A binder for this site on the bacterial small ribosomal subunit protein uS17 faced an awkward chemical problem. The surface, mostly β-strands with adjoining loops, was crowded with arginines and lysines, as befits a protein that binds ribosomal RNA. Among them lay tyrosines, histidines and a few aliphatic side chains, so a small helical partner had to accommodate positive charge and nonpolar surface side by side.

The target sequence was: MATEDSATGTERNTRKMREGVVYSAKMDKTAIVEVTRRSRHPQYSKTVQHRARYYVHDEENTLNAGDRVRIAETRPLSKNKRWRLVDVLERAR

The starting design, an 88-residue minibinder, was: DKYMRKRLKELLPKYKERILEIAKKNGDLIEAVKEAFDYYEYNAEYLSDKQIEEMLGYLDDLKSVTTLEEAFNVLNEMSDIVEDALAQ

Predicted starting complex, target first:
Amino acid sequence: MATEDSATGTERNTRKMREGVVYSAKMDKTAIVEVTRRSRHPQYSKTVQHRARYYVHDEENTLNAGDRVRIAETRPLSKNKRWRLVDVLERAR
Amino acid sequence: DKYMRKRLKELLPKYKERILEIAKKNGDLIEAVKEAFDYYEYNAEYLSDKQIEEMLGYLDDLKSVTTLEEAFNVLNEMSDIVEDALAQ
Repeated sequence: MATEDSATGTERNTRKMREGVVYSAKMDKTAIVEVTRRSRHPQYSKTVQHRARYYVHDEENTLNAGDRVRIAETRPLSKNKRWRLVDVLERAR
Repeated sequence: DKYMRKRLKELLPKYKERILEIAKKNGDLIEAVKEAFDYYEYNAEYLSDKQIEEMLGYLDDLKSVTTLEEAFNVLNEMSDIVEDALAQ
């Protein structure tokens, strides 16, 4: 029960950033970026890995599969959130 | 509470099927949907009671999802919850 009625709403204006690799760029003005997450298992000795997929706006269709990129969220609403390209860190070979 | 944990375990497969239907209609990311729900199911035992409630709330948000992009926006929030649980 929160005496804090606004209840951890302090992140409303914080834009999340991720780094990942373009999984596919076959859609018009949209790429799918794969972000690999590694977590320490609570009971240890193992790393848990998860590959999340993000739909990323690419207005100029500049991305190719395999490009390494940095992306940022542009709207904080969960299902209507958009991600945009911030930087291409490395082009695919 | 153990009731809420059991409820999450029962609901995850149902929402997995719902989101898989969307992925199959789009012909894309079918395996990514499977991987995401496997991640949630496999690690559900590490979620706190508060995190279970948050997960149930996001499952409820999936009821209004109509596109695969909308689906992954919600799934990514669920993935963040699991990642936070594992980081503890």

All structures and outcomes here came from computational prediction and may not reflect real binding.

The binder presented mainly helices 2 and 4. Its E35, E77, D80 and E83 formed salt bridges with the target's basic residues, its L29, A32 and F72 covered the area around target R53 and Y55, and its Y39, Y46 and L86 lay along the stretch from target S39 to H50. Each trial placed one or more substitutions in the best binder so far, called the parent sequence, and was compared with it.

In trial 1, E35→L + N76→L + E83→D sent computed binding sharply down. The variant had no reliable placement on the target, so only the old contacts could guide interpretation. Binder E35, on helix 2, had paired with target R51 and R53. On helix 4, N76 had hydrogen-bonded to the backbone of target R53 and rested against Y54, while E83 had paired with target R37. Leucine can supply neither a charge nor a side-chain hydrogen bond, and aspartate has less reach than glutamate. Any of these changes could have contributed.

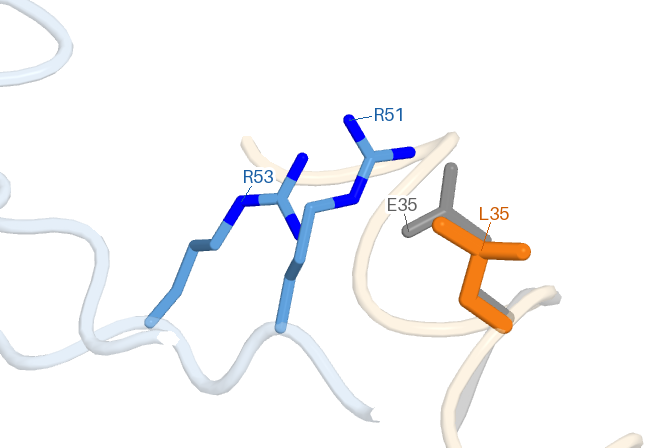
E35→L beside target R51 and R53, with the variant overlaid on the parent's pose and, as in all close-ups, the old side chain gray, the new one orange and target residues blue. These views use one predicted model apiece and draw its polar contacts as dashes; the text counts only contacts that most of the models share.

Trial 2 combined F72→L + N76→S + E83→D, all on helix 4, and computed binding fell steeply. Again the prediction settled on no dependable complex. Binder F72 had lain against target R53 and Y55, where a flat ring suits both a guanidinium group and another aromatic. Leucine kept the hydrophobicity without that flat face, and serine may have been too short to reach the backbone that N76 had held. E83→D was shared with the previous trial but was not tested alone, so it could not be singled out.

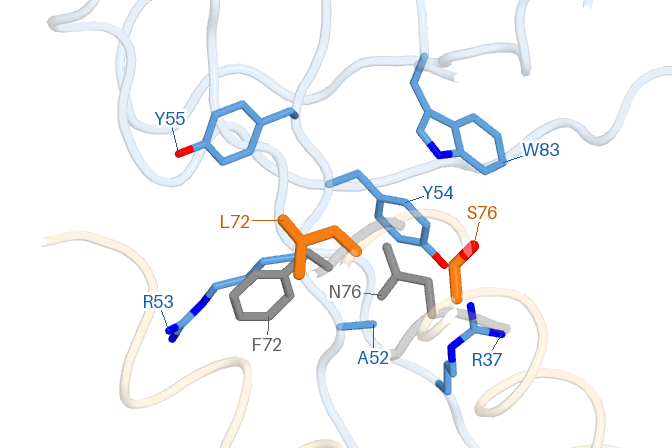
N76→S and F72→L with target R37, A52, R53, Y54, Y55 and W83.

With Y46→S + D61→T + E69→K in trial 3, computed binding went up. Binder Y46, on helix 2, had hydrogen-bonded to target H41 and packed against H41, P42 and Q43, whereas serine only brushed H41. On helix 3, D61 had grazed target S78, and threonine grazed both S78 and K79. Position 69, on helix 4, leaned on target Y55 as either glutamate or lysine. The contacts did not explain the gain, and no single substitution could take the credit, but the tyrosine's contacts were evidently dispensable in this combination. All three substitutions entered the parent sequence.

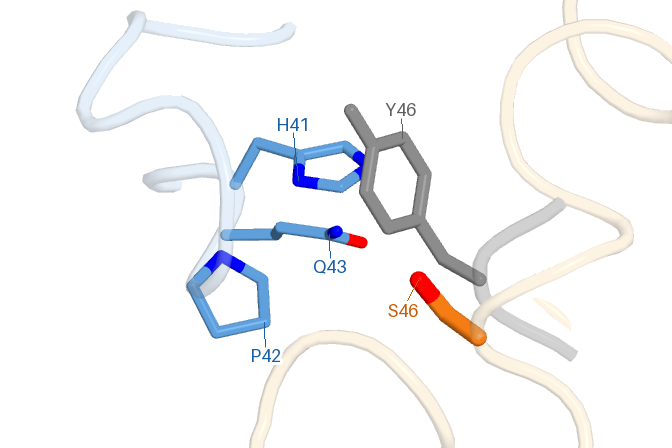
Y46→S next to target H41, P42 and Q43.

Trial 4 brought A32→V + E45→D + D80→N and a large drop in computed binding. No trustworthy arrangement of the two chains emerged. On helix 2, A32 had sat against target R53, where a branched valine might have been crowded, while E45 had only skimmed target H41, Q43 and Y44. Binder D80, on helix 4, had formed salt bridges with target K16, R18 and R37. Asparagine has nearly the same shape but no charge, which made it a plausible, though unproven, source of the loss.

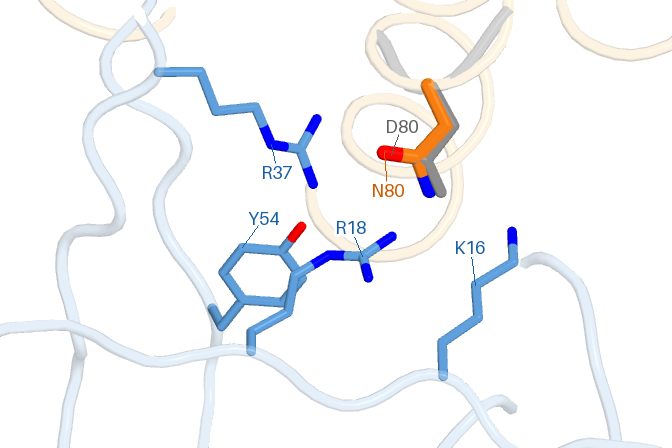
D80→N near target K16, R18, R37 and Y54, with the variant superimposed on the parent's pose.

E70→N alone, in trial 5, took computed binding far down. This helix 4 glutamate had packed against target K79, and the shorter asparagine merely grazed target N80. Binder S64 also lost its backbone hydrogen bond to K79, and binder E35 its salt bridge to target R53. New packing between binder E77 and target K81 did not compensate. Although glutamate had made no salt bridge here, its length and negative charge probably suited this lysine-rich loop.

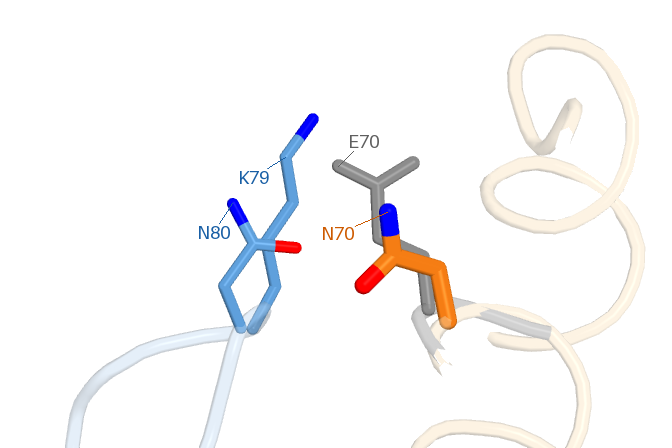
E70→N beside target K79 and N80.

Trial 6 tested Y39→L, and computed binding declined heavily. From helix 2, the tyrosine had spanned target V48 and H50, but leucine reached only H50. Farther away, binder S64 lost a hydrogen bond to target K79 and binder E70 lost its packing there, while binder E77 gained packing against target K81. Hydrophobicity alone seemed insufficient at position 39, where the broad ring may have helped to seat the whole binder.

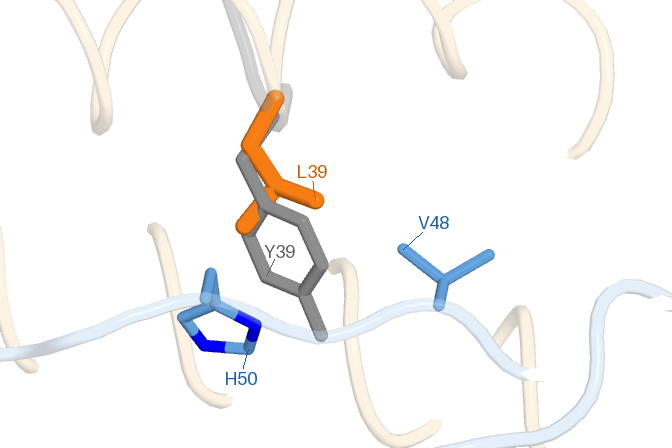
Y39→L with target V48 and H50.

After T61→I in trial 7, computed binding was much lower. The helix 3 threonine had only just reached target S78 and K79, whereas isoleucine packed properly against K79. Meanwhile the salt bridge from binder E35 to target R53 disappeared. The bulkier, nonpolar side chain may have shifted the binder, gaining a local contact at the expense of one elsewhere.

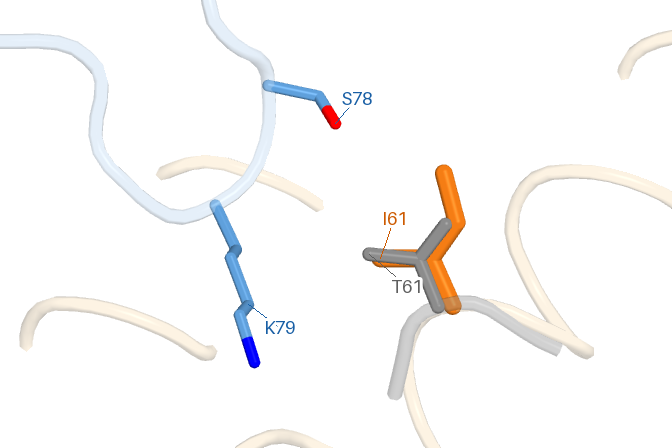
T61→I near target S78 and K79.

Trial 8 made the single substitution A32→M, and computed binding plunged. The variant could not be positioned on the target with any certainty. Alanine had put just a methyl group against target R53, a residue also engaged by binder E35, F72 and N76. There was probably no room for methionine in so busy a spot, a reading consistent with the earlier valine variant.

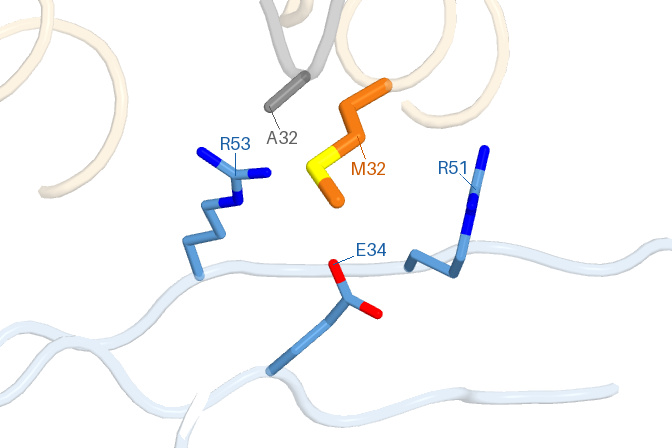
A32→M among target E34, R51 and R53.

In trial 9, N43→S raised computed binding. The helix 2 asparagine had hydrogen-bonded to target H41, and serine retained only a light touch on it. However, the neighbouring binder residue Y42 now packed against target V48. The smaller side chain may have let this part of the helix settle more favorably, with the new nonpolar contact outweighing the hydrogen bond. S43 was carried forward in the parent sequence.

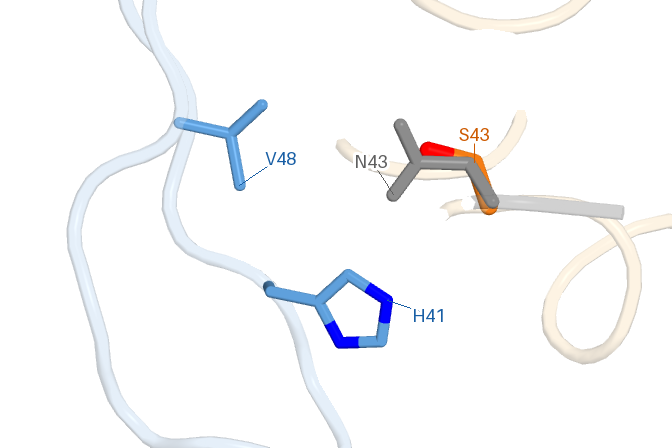
N43→S with target H41 and V48.

L86→T, in trial 10, pushed computed binding a long way down. Near the end of helix 4, leucine had nestled against target S39, H41 and V48, and threonine kept only S39. Binder Y39 gained contact with target S39 but left V48, binder Y42 left target Y44, and binder S79 no longer packed against target H50. The short, polar replacement apparently underfilled this patch and unsettled the packing around it.

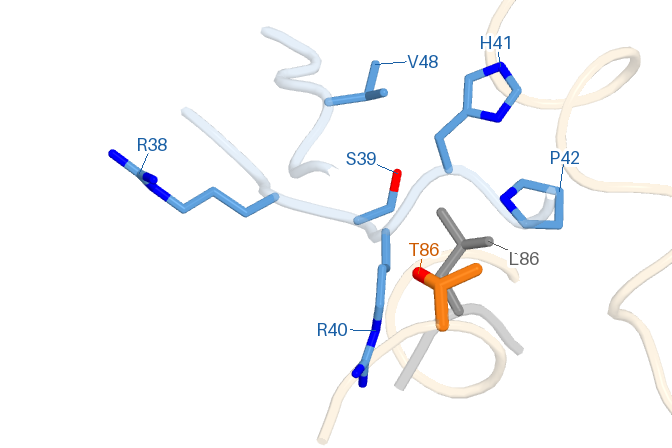
L86→T alongside target R38, S39, R40, H41, P42 and V48.

For Y39→N + D80→S + L86→I in trial 11, computed binding dropped severely. The prediction offered no credible binding mode. Asparagine removed the ring that had covered target V48 and H50, and serine removed the charge that had paired with target K16 and R18. Isoleucine preserved the volume of binder L86 but moved its branch nearer the backbone, possibly altering the fit against target S39, H41 and V48. The individual costs could not be separated.

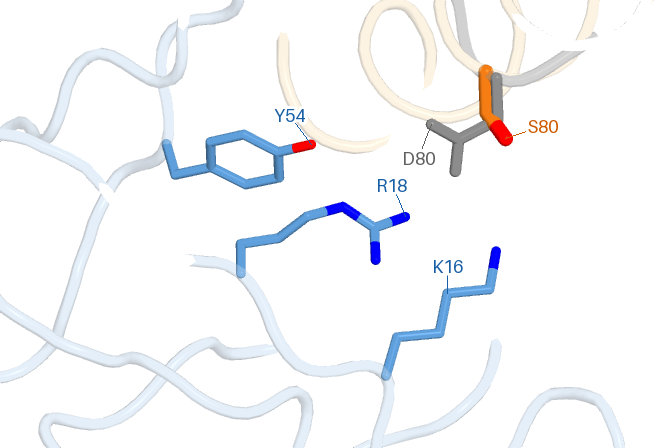
D80→S near target K16, R18 and Y54, with the variant placed on the parent's pose.

Trial 12 introduced E35→M + E70→L + N76→Q, and computed binding went down by a wide margin. The binder's position was left undetermined. Methionine could not reproduce the salt bridges to target R51 and R53, and leucine removed an acid from beside target K79. Glutamine kept the amide of binder N76, but its extra methylene may have misaligned the hydrogen bond to the target R53 backbone. Losing negative charge against so basic a surface was a likely contributor.

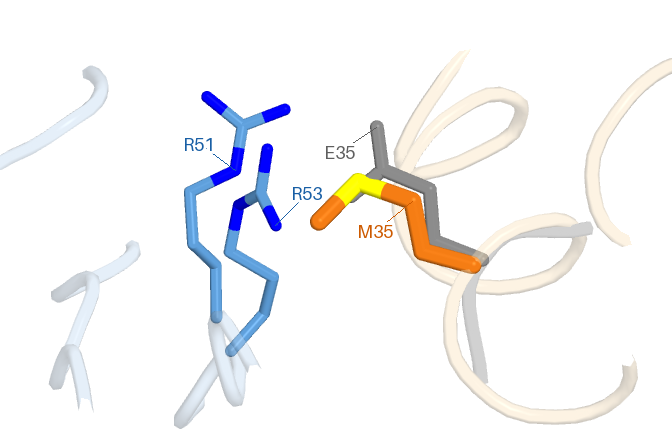
E35→M beside target R51 and R53, with the variant overlaid on the parent's pose.

In trial 13, S43→T + K69→I + D80→W also left computed binding far lower. No convincing complex was available to inspect. Binder S43 had been in marginal contact with target H41, and binder K69 had lain against target Y55; both became β-branched residues, which helices accommodate less readily. The most drastic change put a bulky, neutral indole where aspartate had paired with target K16 and R18, though its share of the loss remained unknown.

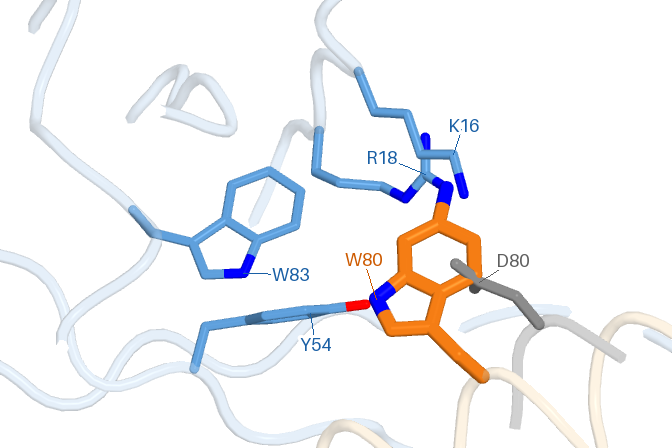
D80→W with target K16, R18, Y54 and W83.

Computed binding went down substantially with L68→N in trial 14. Both side chains made only glancing contact with target Y55, so the direct contacts explained little. Elsewhere, binder L29 came away from target Y23, and binder N73 and V74 stopped packing against target K79. The leucine, on helix 4, may have supported the binder's own fold, holding these neighbours in place as a polar asparagine could not.

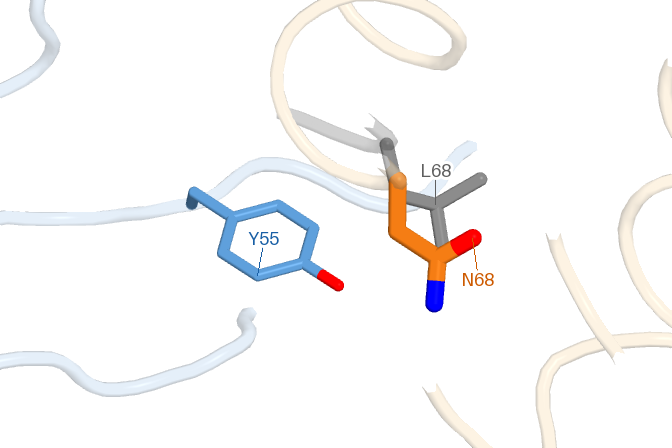
L68→N next to target Y55.

Trial 15 joined A32→P + L68→E + E70→I, with a steep fall in computed binding. Proline still rested on target R53 and glutamate still skimmed target Y55, but isoleucine made only faint contact with target K79. Binder E35 gained a hydrogen bond to the backbone of target R51, while binder L29 lost target Y23 and Y55 and binder V65 lost K79. Proline could have distorted helix 2, although positions 68 and 70 had each already proved sensitive alone. The repeated loss at Y23 fitted a supporting role for binder L68.

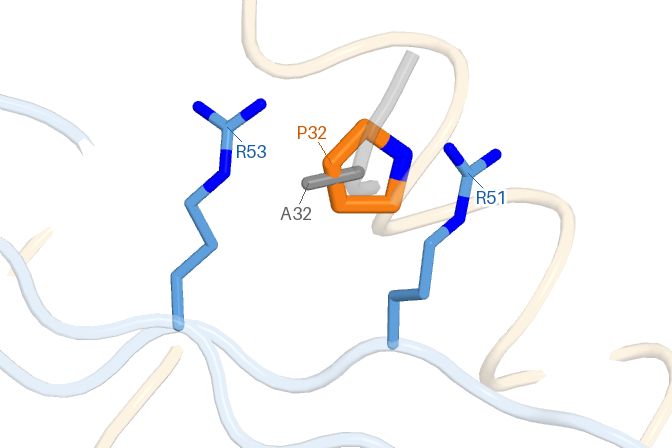
A32→P beside target R51 and R53.

With N26→D + N76→Y + L86→A in trial 16, computed binding decreased greatly. The chains found no well-defined arrangement. Binder N26, on helix 1, had scarcely met target Y55. Tyrosine at 76 put a large ring where a compact amide had bonded to the target R53 backbone, and alanine at 86 gave up most of the side chain that had covered target S39, H41 and V48. Crowding at one site and a gap at the other were both plausible.

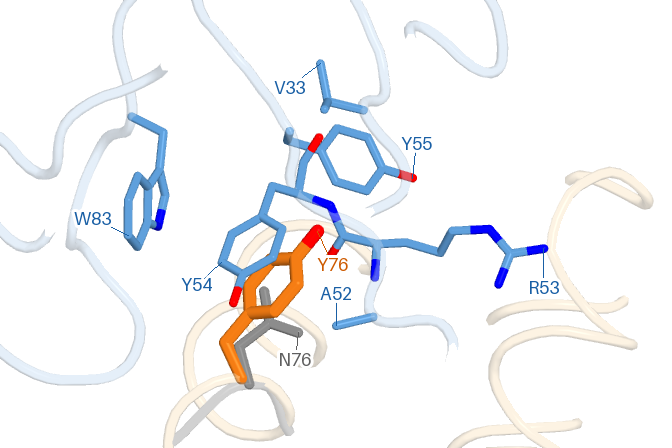
N76→Y among target V33, A52, R53, Y54, Y55 and W83, with the variant superimposed on the parent's pose.

Trial 17 made S43→G, and computed binding went down. Serine had lightly touched target H41, whereas glycine made no consistent contact with the target. Binder Y42 lost its packing on target Y44, and binder L86 lost target H41 and V48. Since serine had improved on asparagine, smaller was evidently helpful only up to a point. Glycine's flexibility may have loosened helix 2 and the packing beside it.

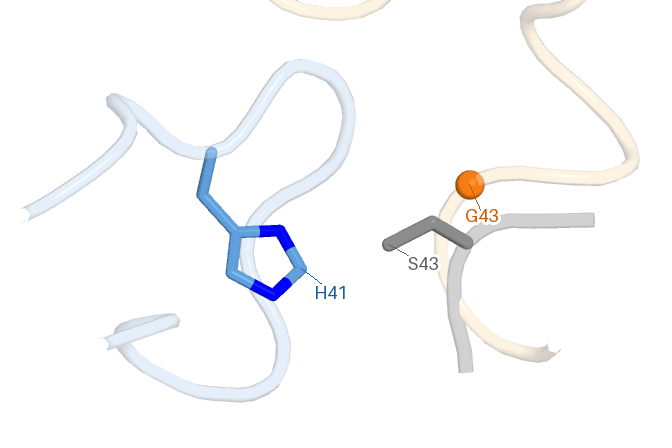
S43→G near target H41.

The best design overall was that of trial 9, carrying N43→S + Y46→S + D61→T + E69→K. Its computed binding was higher than that of the starting design, and its interface was predicted with confidence.

Its sequence was: DKYMRKRLKELLPKYKERILEIAKKNGDLIEAVKEAFDYYEYSAESLSDKQIEEMLGYLDTLKSVTTLKEAFNVLNEMSDIVEDALAQ

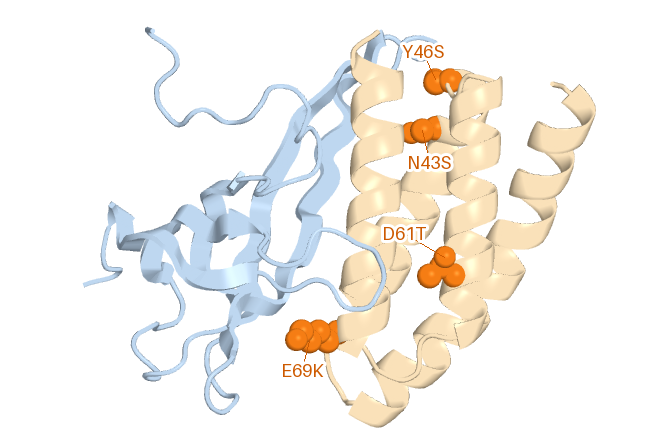
The whole final complex, with the target pale blue, the binder pale orange and the side chains that differ from the start as orange spheres.

Taken together, the predictions favored a binder with well-fitted packing set among acidic residues. Single substitutions gave the clearest guidance: a tiny alanine at binder position 32 against target R53, a tyrosine at 39 across target V48 and H50, a glutamate at 70 beside target K79, and a leucine at 86 against target S39, H41 and V48. They also favored serine over asparagine or glycine at 43, threonine over isoleucine at 61, and leucine at 68, probably as internal support.

The modelled interface further rested on binder E35 facing target R51 and R53, D80 facing target K16 and R18, E83 against target R37, an aromatic F72 over target R53 and Y55, and the N76 amide on the target backbone. These were changed only in combinations, so their individual importance was less certain. Binder L29, Y42, N73, V74, E77 and S79 also made contacts but were never varied. The predictions argued against adding bulk at 32, trimming the side chains at 39 or 86, and neutralizing the acids that faced the target's basic clusters, and they showed that a new contact was no benefit in itself when others were lost along with it.